# Designing a minibinder against a DUF3828 protein

Our target was a DUF3828 domain-containing protein from Methylobacterium.

Target sequence: MKKTILALSLLGYGLAPALAADPGPEATVKKLYAEPHPNHSSVYSKRLQGLFDADAKQANGATGNLDFDYRLNGEPLKPDTVKNLTFKEATEGKDQAKVTVERKGGNGANVIVYDLVREDGGWRVSDAHAIGDRKWQLSTILKGESR

Starting binder: MSRRERRRERRRAREQLYREIMEAMRSGKPYRTFAIYLERDGEYAYFWYSRDPRDGRIEIIFYYGGRWYDIESDEDTLDDAIDRILDILD

Predicted starting complex, target first:
Amino acid sequence: MKKTILALSLLGYGLAPALAADPGPEATVKKLYAEPHPNHSSVYSKRLQGLFDADAKQANGATGNLDFDYRLNGEPLKPDTVKNLTFKEATEGKDQAKVTVERKGGNGANVIVYDLVREDGGWRVSDAHAIGDRKWQLSTILKGESR
Amino acid sequence: MSRRERRRERRRAREQLYREIMEAMRSGKPYRTFAIYLERDGEYAYFWYSRDPRDGRIEIIFYYGGRWYDIESDEDTLDDAIDRILDILD
């Protein structure tokens, strides 16, 4: 039996399942919430990461145009808080998706919607916006425009 | 690093913290994040600031050395809170 090669199942050795190398939209956003802070992630599209990088460059060591952690609308991503989030995926075609993030039992006042596109063979976060009591768009903030 | 260099680094870190927290308070925003350059580490430390509009209580949260820290303060105890943060970063 050729265990090492034939172990290309979801639990496959070294050849981690293709699903792990190509996570869906929901898994992509969940990975973003595992980052220590929001300024850099492999799950950002090149364009969105570029906006973060440009904001950091113009800020030159100071606080940039994005001056809060957008992933919880300013609240820190403590493990207990992250465990209480819901992630709802909506397909918008073969190359576009949305993932809506809010707290379990929330009243709709603080909801973040992620836009995702396919890029380089995987799903990438291309933008985000808040709905409810506070409204903003991530790309607009990063560019130094009105929220 | 010498004691004198460490004291100067701590002073510069304190100045950065004080400036960022005061700017957050002056903004009137309930939430802000900011970064402090840590010369000894050669990298930035990131902070979450929040302020309760009902009573003005301030909360500074950060991740450092593999742990989360939560420092509570108000305008009157800010210097003590900054010292606590600096002790953790030291």
């Amino acid at each position: 039996m050729k265990k090492t090669i034939l172990a290309l199942s979801l639990l496959g050795y070294g050849l981690a399942p293709a699903l792990a190398a190509d996570p869906g939209p929901e898994a992509t956003v969940k990975k973003l919430y595992a980052e220590p802070h929001p300024n850099h992630s492999s799950v950002y599209s090149k364009r969105l990461q570029g906006l973060f990088d440009a904001d950091a460059k113009q800020a030159n060591g100071a606080t940039g145009n994005l001056d809060f952690d957008y992933r919880l609308n300013g609240e820190p991503l403590k493990p207990d808080t992250v465990k209480n989030l819901t992630f709802k995926e909506a397909t918008e075609g073969k190359d576009q998706a949305k993932v809506t993030v809010e707290r379990k039992g929330g009243n709709g006042a603080n909801v973040i919607v992620y836009d995702l596109v396919r890029e380089d063979g995987g799903w990438r976060v291309s933008d985000a916006h808040a709905i409810g009591d506070r409204k903003w768009q991530l790309s607009t903030i990063l560019k130094g425009e009105s929220r | 690093m010498s004691r004198r260099e460490r004291r100067r680094e701590r002073r510069r870190a304190r100045e950065q913290l004080y400036r960022e927290i005061m700017e957050a308070m002056r903004s009137g925003k309930p939430y802000r994040t900011f970064a402090i350059y840590l010369e000894r580490d050669g990298e930035y430390a990131y902070f979450w600031y929040s302020r309760d509009p009902r009573d003005g209580r301030i909360e500074i949260i950060f991740y450092y050395g593999g742990r989360w820290y939560d420092i509570e303060s108000d305008e009157d105890t800010l210097d003590d809170a900054i010292d606590r943060i600096l002790d953790i970063l030291d």

Every structure and outcome here was predicted by computer, and none was measured in the laboratory.

## The sheet and its neighboring loop

We began with K29N+W48P on the binder, which ranked lower than the starting design. K29, in a loop, had formed a salt bridge with target D67, while W48, on strand 2, had hydrogen-bonded to target D69 and rested against P76. Now no reliable pose emerged. Proline may have disrupted the strand, but the changes weren't separated. The start remained our template, the best design so far.

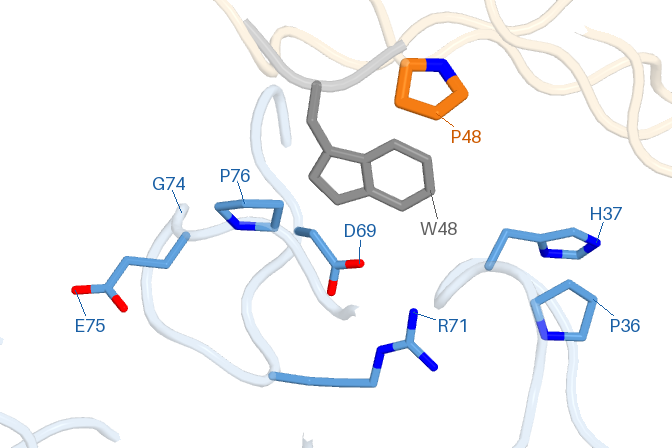
W48P near target D69 and P76, with the old side chain gray, the new one orange and target residues blue. Only one of the repeated predictions is pictured each time, with dashes for its possible hydrogen bonds; only those that persist from model to model count as bonds in the text.

P30Y+Y46H scored below the template and was dropped. Binder P30, in the loop, had no lasting contact, whereas Y46 on strand 2 had leaned on target H37. The smaller histidine perhaps suited that spot less well, though the complex was too uncertain to tell.

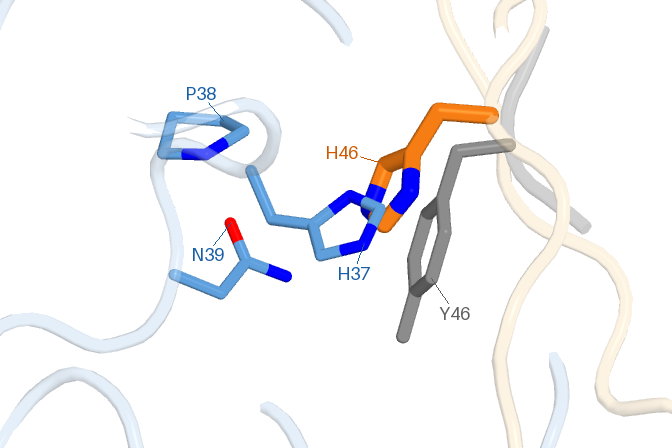
Y46H beside target H37, P38 and N39.

On strand 1, Y31K+R32Y ranked about level with the template, which we kept. K31 still touched target G74 but let go of E75. Y32 traded arginine's salt bridge with target D67 for a hydrogen bond to T63, while packing against both. Elsewhere, binder T33 gained a hydrogen bond and D70 lost its salt bridge, so gains and losses may have cancelled.

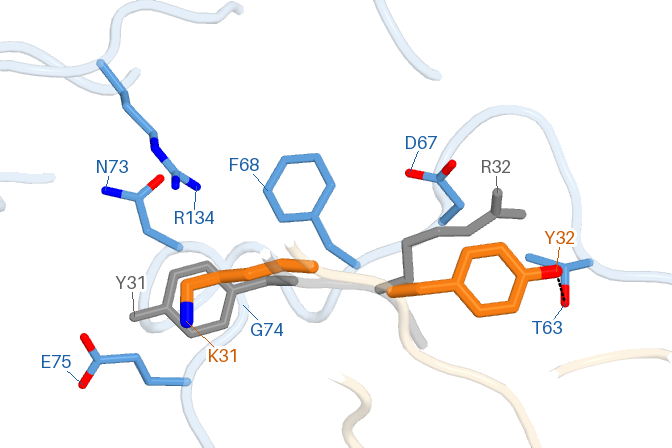
Y31K+R32Y among target T63, D67, G74 and E75.

Next came Q16R+T33A, which ranked far higher and became the template. On helix 1, R16 brushed target G61, A62 and T63, where glutamine had made no steady contact. On strand 1, A33 gave up threonine's side-chain hydrogen bonds, yet kept the backbone bond to target D67 and the packing against F68 and D69. A smaller residue may sit more comfortably where two backbones meet, but we can't divide the credit.

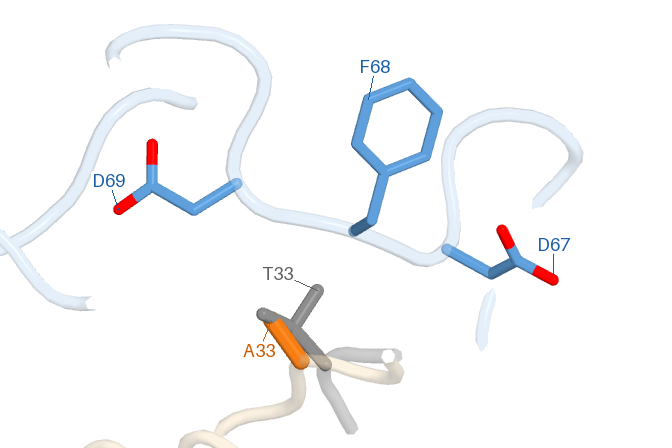
T33A against target D67, F68 and D69.

## Across the face of the sheet

With A33S+W48P, the design fell far below the template and could not be placed with confidence. Binder A33 had paired with the backbone of target D67, and W48 had covered target D69 and P76. Proline, which lacks the backbone NH used in strand pairing, was again a suspect.

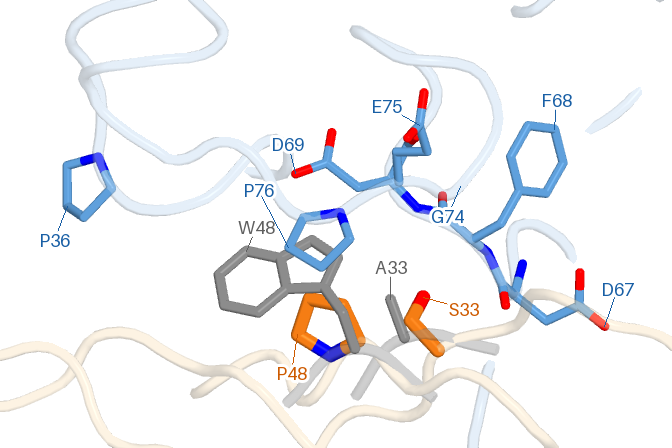
A33S+W48P near target D67, F68, D69 and P76.

Over on strand 4, W68I+D70W was predicted to weaken binding greatly. W68 had lain against target L77, K78 and P79, and D70 had paired with the charge of K78. Removing a broad ring and an acid plausibly undid that patch, although there was no dependable pose to check.

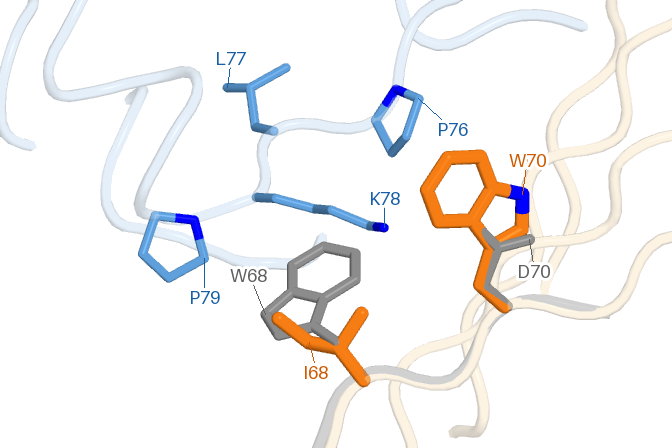
W68I+D70W laid onto the earlier design's pose, by target L77, K78 and P79.

K29N+Y46Q underperformed badly in silico, leaving the binder's position unresolved. It removed the loop's positive charge facing target D67 and the strand 2 ring that had met target P36 and H37. Neutral amides probably substituted poorly for one or both.

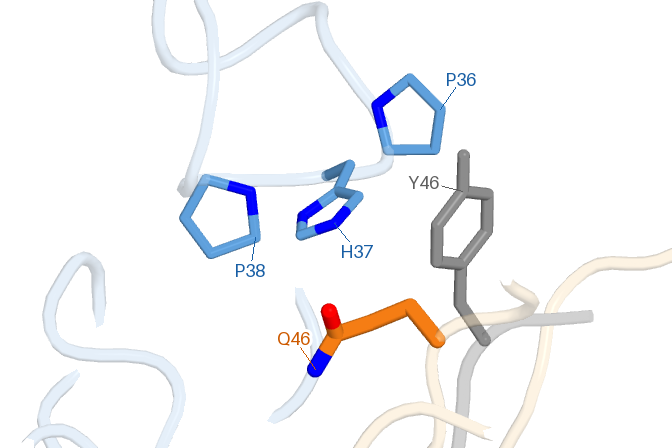
Y46Q laid onto the earlier design's pose, by target P36, H37 and P38.

Then A33K+Y63R scored far below the template, with no trustworthy complex. Picture binder A33, tucked against target F68 and D69: a lysine may simply have been too long. But strand 3 also lost the Y63 ring that had touched target P36.

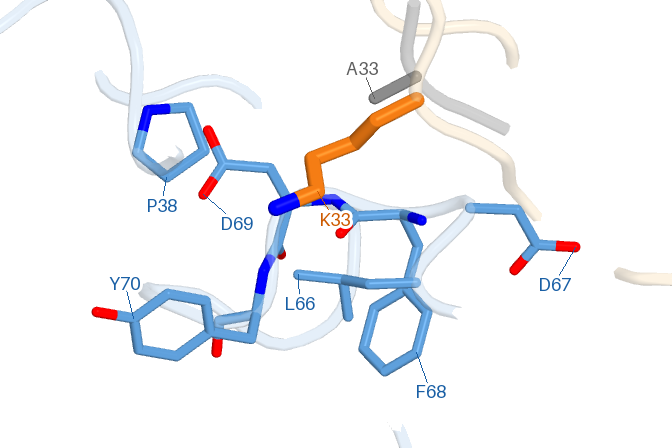
A33K laid onto the earlier design's pose, among target D67, F68 and D69.

A35I+W48Y outperformed the template in silico and replaced it. On strand 1, alanine had only grazed target H37, whereas isoleucine packed against H37 and N39, apparently filling spare room. Y48 preserved the hydrogen bond to target D69 and the contact with P76, and added E75. Binder Y31 also picked up hydrogen bonds to target R134 and the N73 backbone. Either change could have driven the gain.

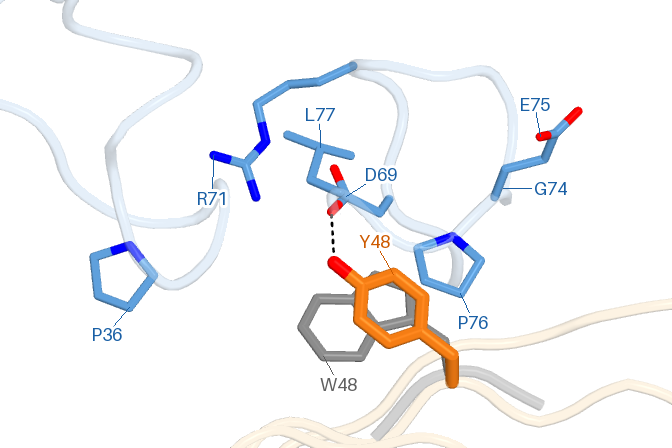
W48Y facing target D69, E75 and P76.

## Helix 1, the loops and the strands

L17I+D41T, in helix 1 and a loop, ranked far lower and was set aside. Neither position held a steady target contact before or after, and binder Y63 even regained its contact with target P36. The contacts don't explain this one.

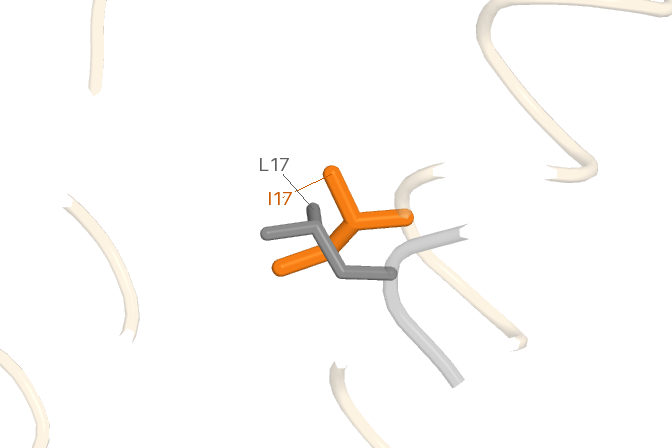
L17I, with no target residue close enough to be drawn.

For K29D+Y31F, the prediction was much weaker binding. D29 put a like charge where the salt bridge to target D67 had been, and that contact vanished. F31, lacking the hydroxyl, lost the hydrogen bonds to target N73 and R134 and settled against G74 and E75. Binder I35 and Y44 also came off target H37, suggesting that the disturbance spread.

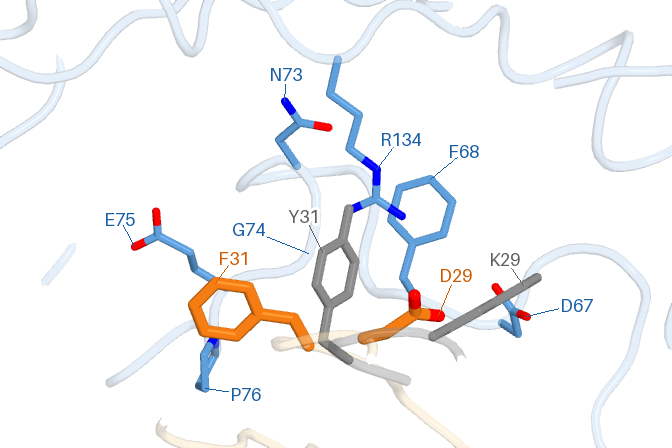
K29D+Y31F near target D67, N73, G74 and R134.

R32L+A33I scored far below the template and yielded no convincing pose. Leucine could not reproduce R32's salt bridge with target D67, and isoleucine added branched bulk where A33 had bonded to that residue's backbone. Crowding would fit the earlier advantage of the alanine design, but it remained an inference.

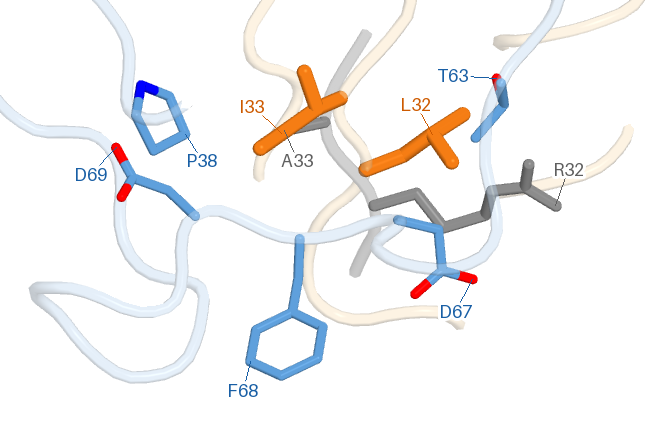
R32L+A33I beside target D67, F68 and D69.

Y48S+D70E ranked higher, and we carried it forward. S48 surrendered the hydrogen bond to target D69 and touched only P76, so a ring was evidently dispensable here. Binder D70 had by now lost its hold on target K78, and E70 restored the salt bridge, presumably through its longer reach. Meanwhile binder R16 gained a hydrogen bond to target T63, and Y31 lost those to target N73 and R134. No single contact could claim the improvement.

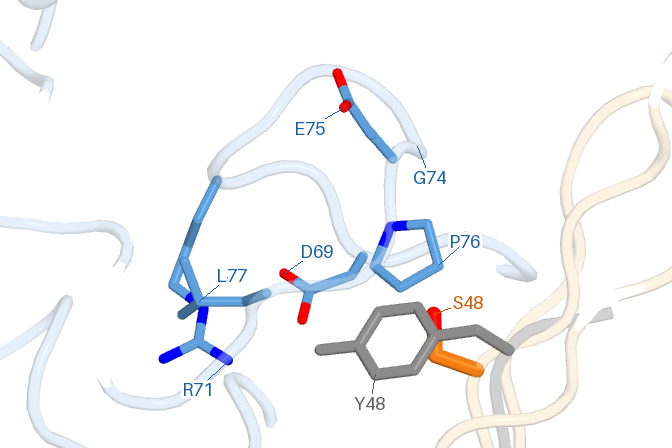
Y48S near target D69, E75 and P76.

R16E+Y63W was predicted to weaken binding sharply. R16 had hydrogen-bonded to target T63 and the G61 backbone while lying against A62. Glutamate, shorter and unable to donate such bonds, held none of them. W63 still met target P36, which pointed suspicion toward position 16, though binder F34 and I35 lost contacts too.

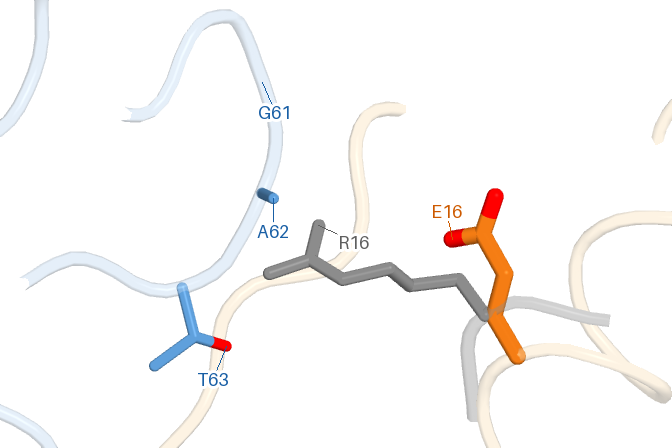
R16E opposite target G61, A62 and T63.

With Y31I+R32Y, the design ranked far lower and its placement was uncertain. Gone were the ring against target G74 and E75 and the charge paired with D67. Remember that R32Y had been tolerated alongside Y31K. That made isoleucine a suspect, but the template had also changed since then.

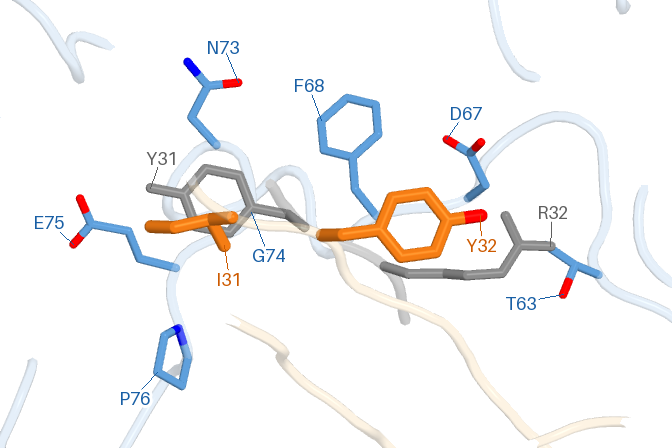
Y31I+R32Y among target T63, D67, G74 and E75.

E20Q+Y31S underperformed heavily in silico. On helix 1, E20's hydrogen bond to target T63 dwindled to a glancing touch, and little S31 only skimmed target G74, E75 and P76. The binder shifted, losing the hydrogen bonds of R16 and the salt bridge of R32. One or both original residues may have helped hold it in register.

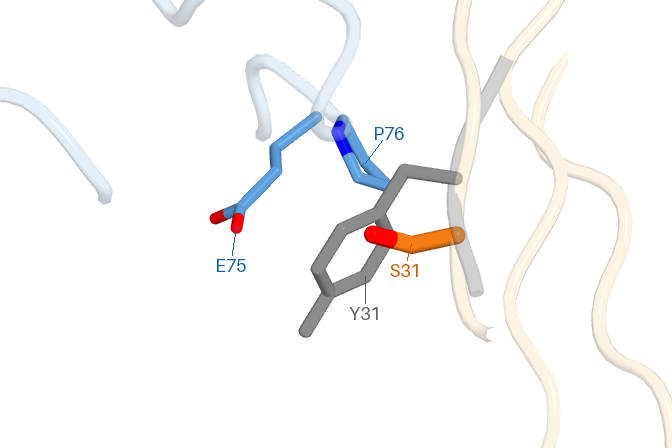
Y31S by target E75 and P76, with the old binder laid onto the new pose.

On strands 2 and 3, Y49L+E59D scored above the template and took its place. Position 49 had no steady target contact with either residue, and shortening E59 actually removed a salt bridge with target K78. The contacts offered no explanation for the gain.

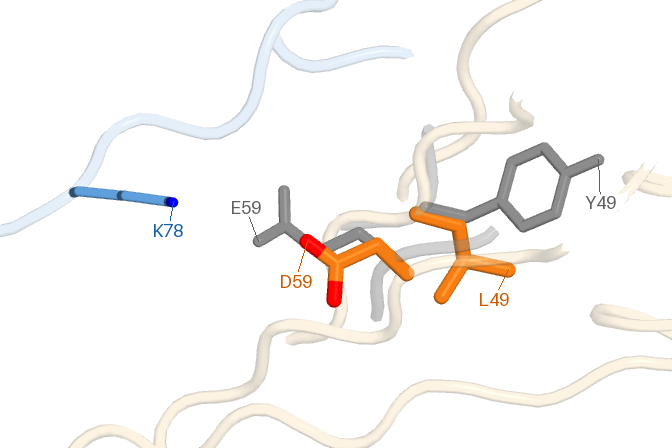
Y49L+E59D with target K78.

R16G+F34D ranked far lower, gave no reliable complex and was discarded. Glycine removed the side chain that had engaged target G61, A62 and T63, and it tends to loosen helices. F34 on strand 1 had scarcely reached target T63, but replacing its ring with a charge might have unsettled the binder's own fold.

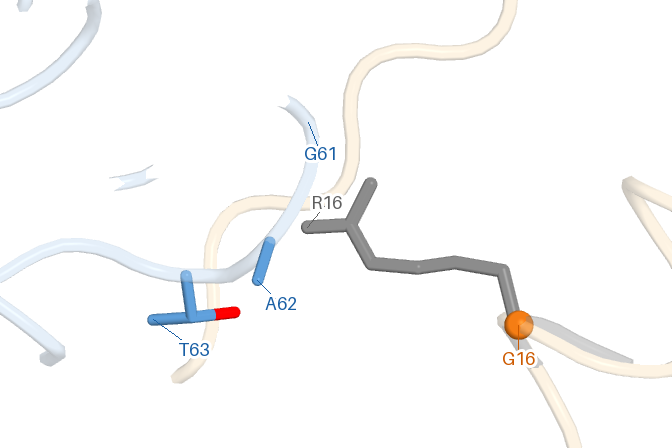
R16G laid onto the earlier design's pose, by target G61, A62 and T63.

## The whole interface

The best design carried Q16R+T33A+A35I+W48S+Y49L+E59D+D70E. It ranked far higher than the start, and its interface was predicted with confidence.

Final binder: MSRRERRRERRRARERLYREIMEAMRSGKPYRAFIIYLERDGEYAYFSLSRDPRDGRIDIIFYYGGRWYEIESDEDTLDDAIDRILDILD

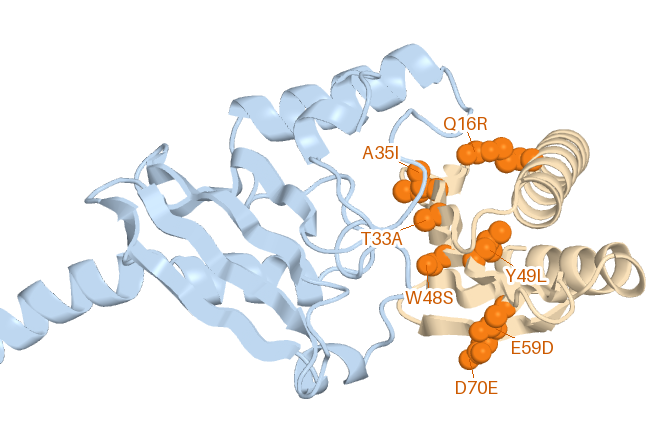
The final complex, with the target pale blue, the binder pale orange and side chains that differ from the start as orange spheres.

So what did this target want? Changes always came in pairs, so these preferences are inferences. At the center, the predictions favored a small alanine at binder position 33, paired with the backbone of target D67, with positive K29 and R32 meeting that same acid. On helix 1, they favored long, hydrogen-bonding R16 and E20 at the target loop around T63.

Across the sheet, they favored hydrophobic I35 and aromatic Y44, Y46, Y63 and W68 around target P36 and H37, with Y46 also bonding to target D69. The target stretch from G74 to P79 was covered by binder Y31, S48, S50, I61 and W68, and a small residue sufficed at 48. An acid at binder position 70 accompanied the better designs, although its salt bridge was absent from the final model.

The predictions argued against proline at binder position 48, bulk at 33, acids at 16 or 29, and giving up the rings at 46 or 68. Replacing Y31 was usually costly, and even positions with no target contact were not always safe to change.